# Shaping a minibinder against a Pseudomonas LysR substrate-binding protein

The target is a LysR family transcriptional regulator substrate-binding protein from Pseudomonas, possibly a single domain of it. Its site combines a cluster of charged side chains, a helical patch of mixed polar and nonpolar character, and a proline-containing loop.

Target sequence: MQLQGSIRLGATEQVPMAELSNLLGQFSRQHRQLDVRIVVEQSHVLRQALVDRELDLALHQDFIPRIEARDQLLWTEQVHWCARPGWQPAPDECVRLITFAPGCFYRQLAQERLSALSIRWQVVVECGSVEGVVSAIAAGLGIGLLSSDHLDKRVEVYRPFDQRMPLPEVANVLRFAEDSPEPRLQALQQLLIQALHRG

Starting minibinder, 78 residues: MSFIEKVQEKVKERVKEEAKKLGVPVKFPPLPKDDDDEGWASAELEKDGYTYFVFFFWRRTKDGVELKSEIKIVKNEN

In silico complex, binder last:
């Protein structure tokens, strides 16, 4: 019996779209009568969209202590201060902050941590995507917060801040709009668990 | 009392509890001022060459404020 219908999936902007798109392409080939639609938004927007029944399920991110029993854990990540390899701070002691759009909790976290240590900062790049933030850091425009999955050859942990400013862990989780998801949603859940769960 | 004032009181109470458990003086963090529905803050307590970072996470609920905490311990450098 083939699964039919539509799936409205939300995903946090913090997950690399290329990997998710590849998984959704695989899912669509396995279930040709399903129509999967995806929106990318900040996690707090996704959680509200589930409440409003605008989405069927969401891959969202939150701090581990705020994860609920109804959330299906996929993986956890450590948040880090990141810079390009060999980056040196500016002599004027003002942090050139590369950050996400307003409302993103990574932005709020960076600003709170710098303010708590009385470190001056100026937002020099604001971008709504992980790739945009990574690219700006890699170009040497400044530093910013990223989760551990986005560390690569272009960006590394900025140890002086990472050691002075411990940062919380975050979890990437699935949440359904309904408590008893239909079979088509369960099928997508199982694919995402099989592909992304890290234990 | 406003939502953010309730958050501030809960943070102060939890800092006092953690300081008492460690047997160290209370040190309040900068208290959150934004009226967002969710957020976080942190406090730092020191004991015997270690810094205990107490992270607070809150969320507005229908009944008020839900506050959770997590502690990370870092060895101080000389």
């Amino acid at each position: 019996m083939q699964l039919q219908g539509s799936i409205r999936l939300g995903a946090t902007e913090q997950v690399p779209m290329a990997e998710l798109s590849n998984l959704l392409g695989q899912f669509s080939r396995q279930h040709r009568q399903l129509d999967v639609r995806i929106v990318v938004e900040q996690s707090h927007v996704l959680r509200q969209a589930l409440v409003d029944r605008e989405l069927d399920l969401a891959l969202h991110q939150d701090f581990i202590p705020r994860i609920e029993a109804r959330d299906q854990l996929l993986w956890t990540e450590q948040v880090h201060w990141c810079a390009r390899p060999g980056w040196q701070p500016a002599p004027d002691e003002c942090v050139r902050l590369i950050t996400f759009a307003p409302g993103c909790f990574y932005r709020q976290l960076a600003q709170e941590r710098l303010s708590a240590l009385s470190i001056r900062w100026q937002v020099v790049v604001e971008c709504g995507s992980v790739e945009g933030v990574v690219s700006a850091i890699a170009a040497g425009l400044g530093i910013g917060l990223l989760s551990s999955d986005h560390l690569d050859k272009r960006v590394e942990v900025y140890r002086p801040f990472d050691q002075r400013m411990p940062l919380p862990e975050v979890a990437n989780v699935l949440r359904f709009a309904e408590d008893s998801p239909e079979p088509r949603l369960q099928a997508l859940q199982q694919l995402l668990i099989q592909a992304l769960h890290r234990g | 009392m406003s939502f953010i004032e309730k958050v501030q009181e809960k943070v102060k109470e939890r800092v006092k509890e953690e300081a008492k458990k460690l047997g160290v003086p209370v040190k309040f963090p900068p208290l959150p001022k934004d009226d967002d529905d969710e957020g976080w803050a942190s406090a730092e307590l020191e004991k015997d060459g270690y810094t205990y970072f107490v992270f607070f996470f809150w969320r507005r609920t229908k009944d008020g404020v839900e506050l959770k905490s997590e502690i990370k311990i870092v060895k101080n450098e000389n």

All structures and binding outcomes here are computed predictions, untested by experiment.

The binder meets the site with three strands. On strand 1, E38 forms a salt bridge with target R47, while W40 and S42 engage the helix bearing target R113. On strand 2, F53 and F55 rest against target P166, and F57 covers target F63, P65, R66 and P168. Strand 3 adds contacts with target P65 and P166. Each design is compared with the baseline, the best design so far, and substitutions always refer to the binder.

## Strand 1 and the rim of the site

The first design, E38W/E44I on strand 1, ranks lower than the starting baseline. Tryptophan cannot keep the salt bridge from binder E38 to target R47, while binder E44 only grazes target R113 and L117. The variant cannot be placed reliably on the target. The lost charge pair is a plausible cause, but the two substitutions are not separated.

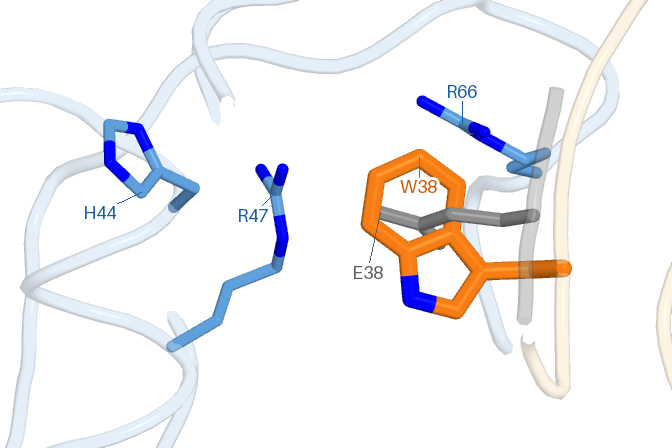
E38W beside target H44, R47 and R66, with the old side chain in gray, the new one in orange and target residues in blue. Throughout, dashed lines are the polar contacts of just the one model drawn; only those that persist from model to model count as bonds in the text.

With K72S, on strand 3, predicted affinity falls sharply. The lysine only brushes target Q78, L167, P168 and E169, yet the serine variant has no dependable bound model. Such light contacts do not explain so large a loss.

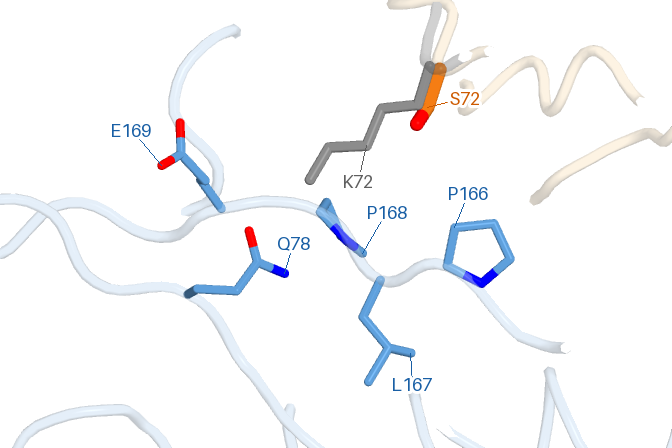
K72S near target Q78 and P166 through E169.

G39E, on strand 1, is predicted to impair binding. The glycine makes a backbone hydrogen bond to target R66, and the glutamate variant's placement is uncertain. Where the backbone comes this close, there may be little room for a side chain.

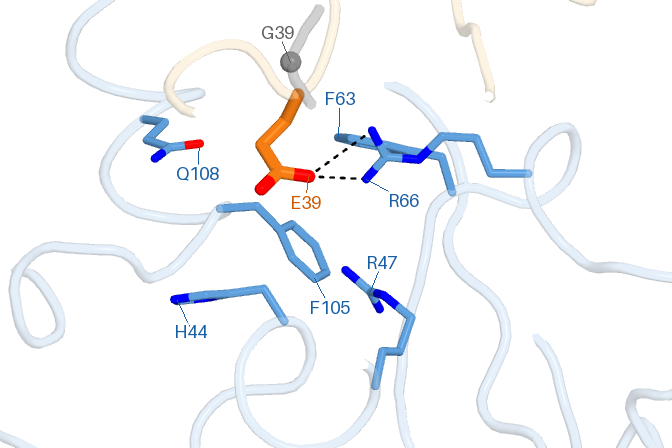
G39E among target R47, F63, R66 and F105.

For D36N/E38Y, the predicted effect is negative. Binder D36 lies in a loop that just reaches target Q108, and tyrosine at 38 removes the charge that pairs with target R47. No trustworthy complex emerges. Both designs with an aromatic residue at 38 lose ground, though each carries a second substitution.

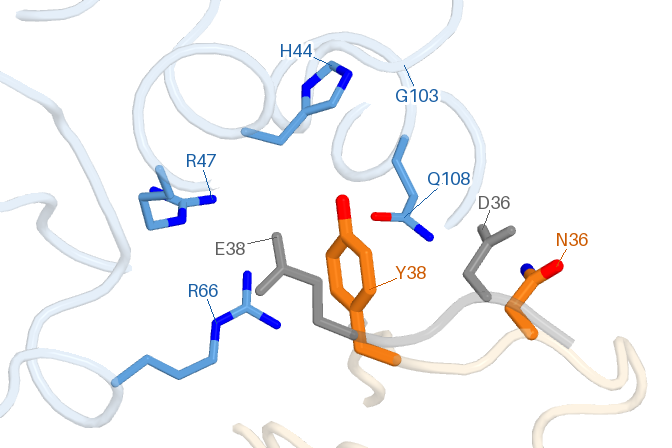
D36N/E38Y with target R47, R66, G103 and Q108.

K72T makes predicted binding much weaker. Like serine, threonine replaces a long, positive side chain near target E169 with a short, neutral one, and leaves the binding mode unresolved. Lysine's reach or charge may matter more than its faint contacts suggest.

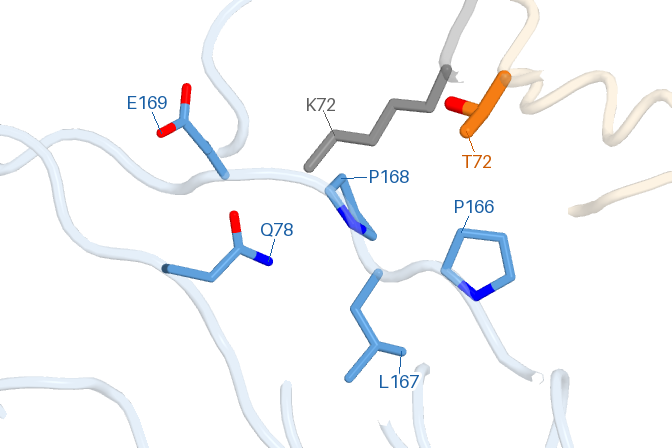
K72T near target Q78, L167, P168 and E169.

## The helical patch and the charged cluster

S42E/E44Y, on strand 1, leaves predicted affinity about the same. Position 42 trades a hydrogen bond to target R113 for a salt bridge, and Y44 settles against target A116 and L117. Among other shifts, binder W40 loses target R113, and binder F55 moves from target P166 to P168. Gains and losses may cancel, and the baseline stays.

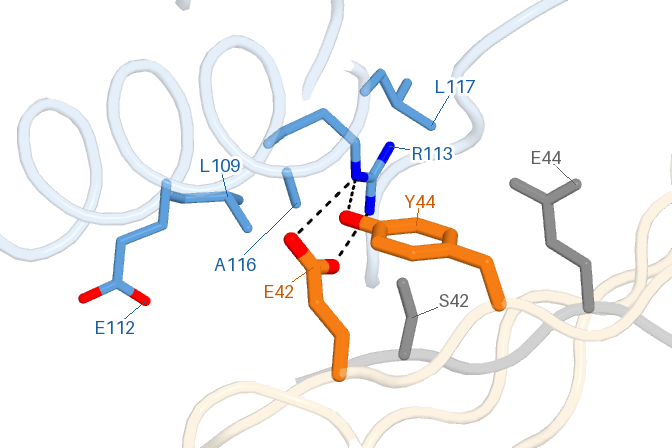
S42E/E44Y facing target E112, R113, A116 and L117.

D36F/R59Y ranks about level with the baseline. In the binder loop, F36 only skims target G103 and Q108. On strand 2, position 59 gives up its salt bridge with target E68 and lays a ring against target R66. A backbone hydrogen bond appears between binder S42 and target E112, while the one between binder G39 and target R66 disappears. This apparently even trade is not kept.

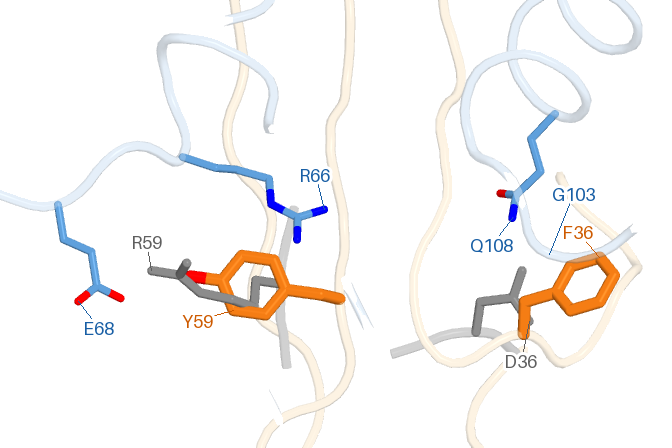
D36F/R59Y with target R66, E68, G103 and Q108.

E38R has a strongly negative predicted effect. The original glutamate sits near target D62, a like charge, but also pairs with target R47 and leans on R66. The arginine variant finds no convincing placement, probably because those target arginines repel it. This single substitution supports keeping an acid at 38.

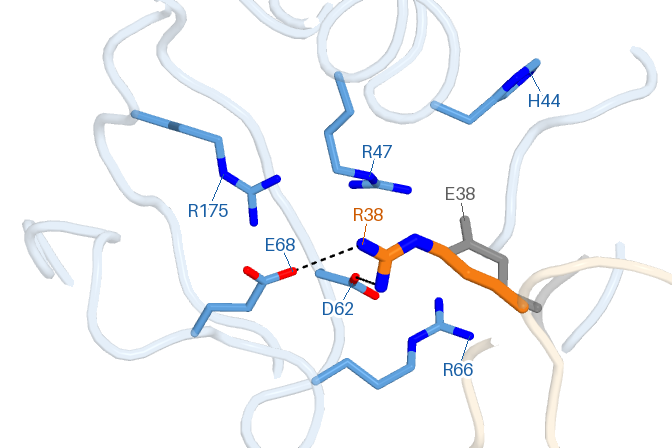
E38R amid target R47, D62, R66 and E68.

## The face of the binder's sheet

With E44I/F53H, on strands 1 and 2, predicted affinity rises sharply, and this design becomes the baseline. Where glutamate made only glancing contact, I44 fits against target A116 and L117, a sensible nonpolar match. H53 keeps a ring against target P166 and adds a hydrogen bond to target R113, which a phenylalanine side chain cannot make.

Neighbors adjust as well. Binder S42 gains a hydrogen bond to target E112, binder F55 shifts from target P166 to R113 and P168, and binder W40 and W58 lose their links to target R113 and R66, respectively. This design alone cannot divide the credit between its substitutions.

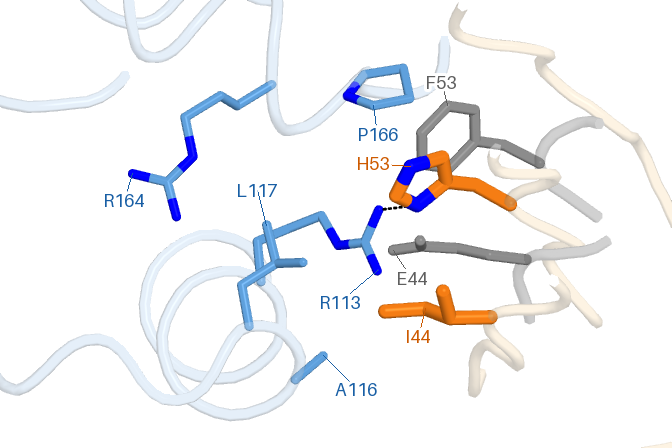
E44I/F53H against target R113, A116, L117 and P166.

H53M/R59L, on strand 2, ranks far lower than the new baseline. Methionine lacks the ring nitrogens that let histidine hydrogen-bond to target R113, and leucine cannot replace arginine's salt bridge with target E68. With no reliable model of the complex, either loss or both could be responsible.

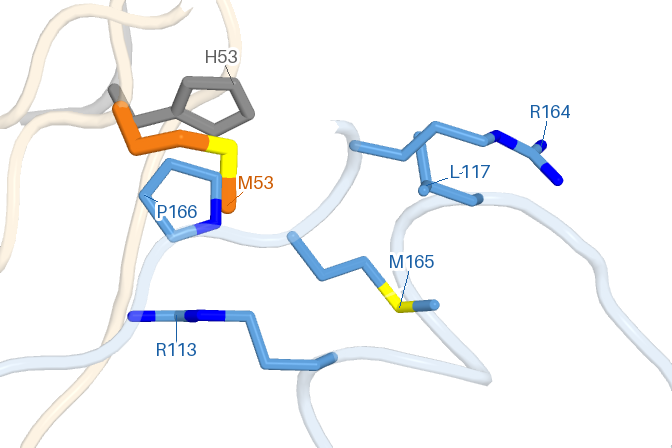
H53M near target R113, L117, M165 and P166.

Predicted binding is far weaker for F57R/K72N, on strands 2 and 3. In the baseline, binder F57 nestles against target F63, P65 and R66, while binder K72 now meets target P166 and hydrogen-bonds to the backbone of L167. Arginine would put a positive charge beside target R66, and asparagine has less reach than lysine. Both explanations are tentative because the variant's position is unclear.

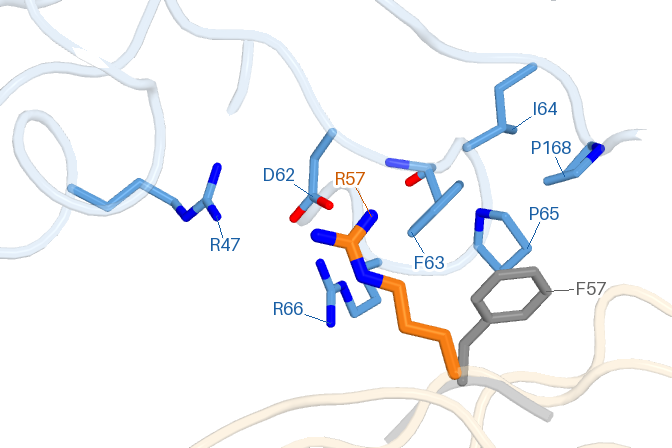
F57R laid onto the earlier design's pose, with target F63, P65, R66 and P168.

W40F, on strand 1, is predicted to improve binding and joins E44I/F53H in the baseline. The smaller ring keeps tryptophan's contacts with target F63, L109 and E112 and adds R113. Binder F55 regains target P166, and binder W58 recovers its backbone hydrogen bond to target R66, although binder K72 loses its bond to target L167. Phenylalanine may let the sheet seat more comfortably.

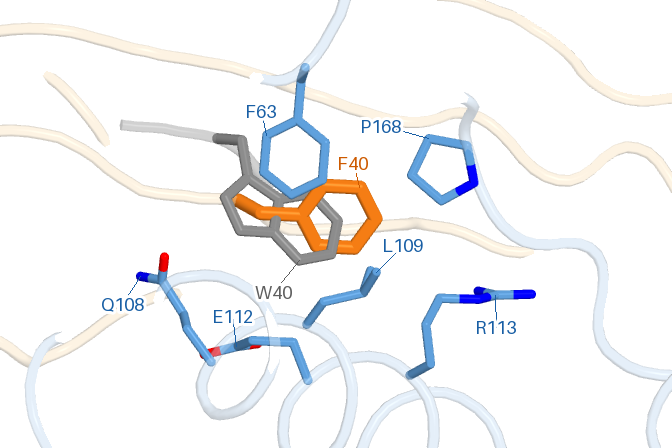
W40F among target F63, L109, E112 and R113.

## Between target R113 and the proline loop

Predicted affinity falls steeply with F55H/K72E, on strands 2 and 3. Binder F55 spans target R113, P166, L167 and P168, whereas histidine offers only a hydrogen bond to R113. E72 still touches target P166 but reverses the charge at a position already sensitive to substitution. Both changes may contribute.

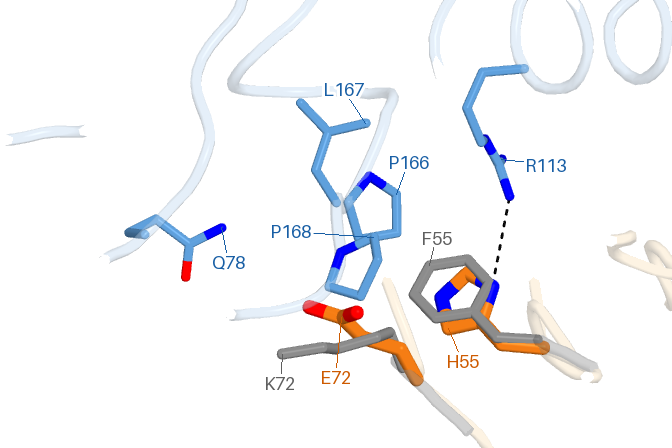
F55H/K72E beside target R113, P166, L167 and P168.

A41L/F55T, on strands 1 and 2, ranks far lower. Leucine makes fuller contact with target E112 than alanine does, but threonine exchanges the broad packing of F55 for a hydrogen bond to target R113. Binder F40 and H53 also lose their contacts with that arginine. Neither design isolates position 55, but together they suggest that a hydrogen bond there cannot replace a large nonpolar ring.

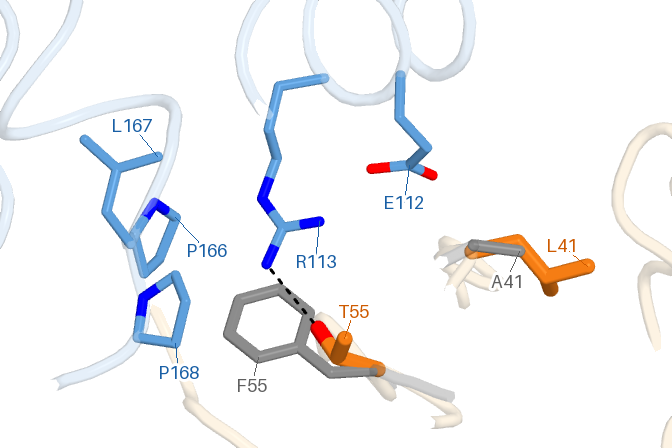
A41L/F55T with target E112, R113, P166 and P168.

H53F restores the starting residue on strand 2, and predicted binding is weaker. Phenylalanine lies against target M165 and P166 but forfeits the hydrogen bond to R113. Binder F40 also loses target R113, and binder I44 loses target A116. The reversion shows that histidine itself helps the prediction in this baseline, probably through its hydrogen bond.

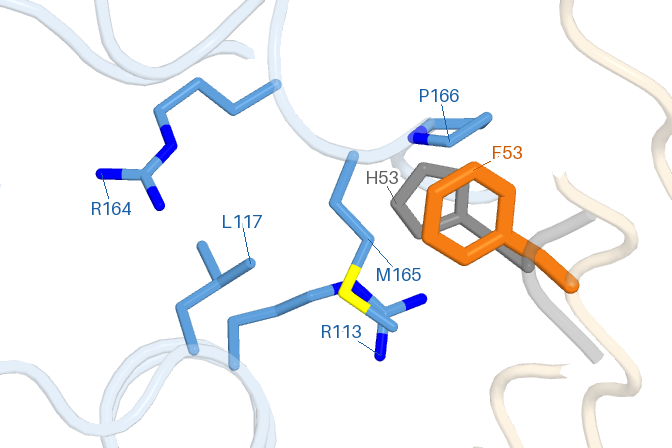
H53F near target R113, M165 and P166.

## The interface as a whole

The best design is W40F/E44I/F53H, which ranks far higher than the start and has a confidently predicted interface.

Final sequence: MSFIEKVQEKVKERVKEEAKKLGVPVKFPPLPKDDDDEGFASAILEKDGYTYHVFFFWRRTKDGVELKSEIKIVKNEN

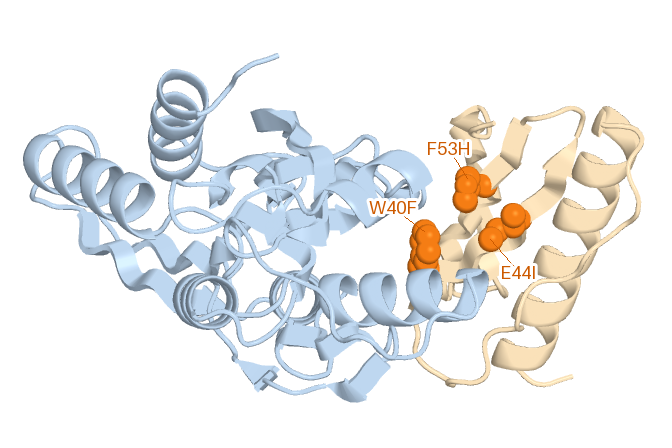
The final complex, with the target in pale blue, the binder in pale orange and side chains that differ from the start as orange spheres.

The predictions favor a sheet with an aromatic center. Binder F40 lies between target F63 and the helical patch, where it ranks above tryptophan, while binder F55 covers the proline loop and F57 meets target F63, P65 and R66. At binder position 53 they favor histidine, which can both rest on target P166 and hydrogen-bond to R113, a partner it shares with binder S42. Isoleucine at 44 appears to suit target A116 and L117, although its contribution is never isolated.

Around that center, the predictions favor keeping an acid at binder position 38 for target R47 and R66, glycine at 39 and lysine at 72. Binder R59 pairs with target E68, though a design with tyrosine there holds its rank. The changes to avoid are a positive charge at 38, glutamate at 39 and short polar residues at 72. Paired substitutions also argue, less firmly, against aromatics at 38, polar residues at 55 and arginine at 57.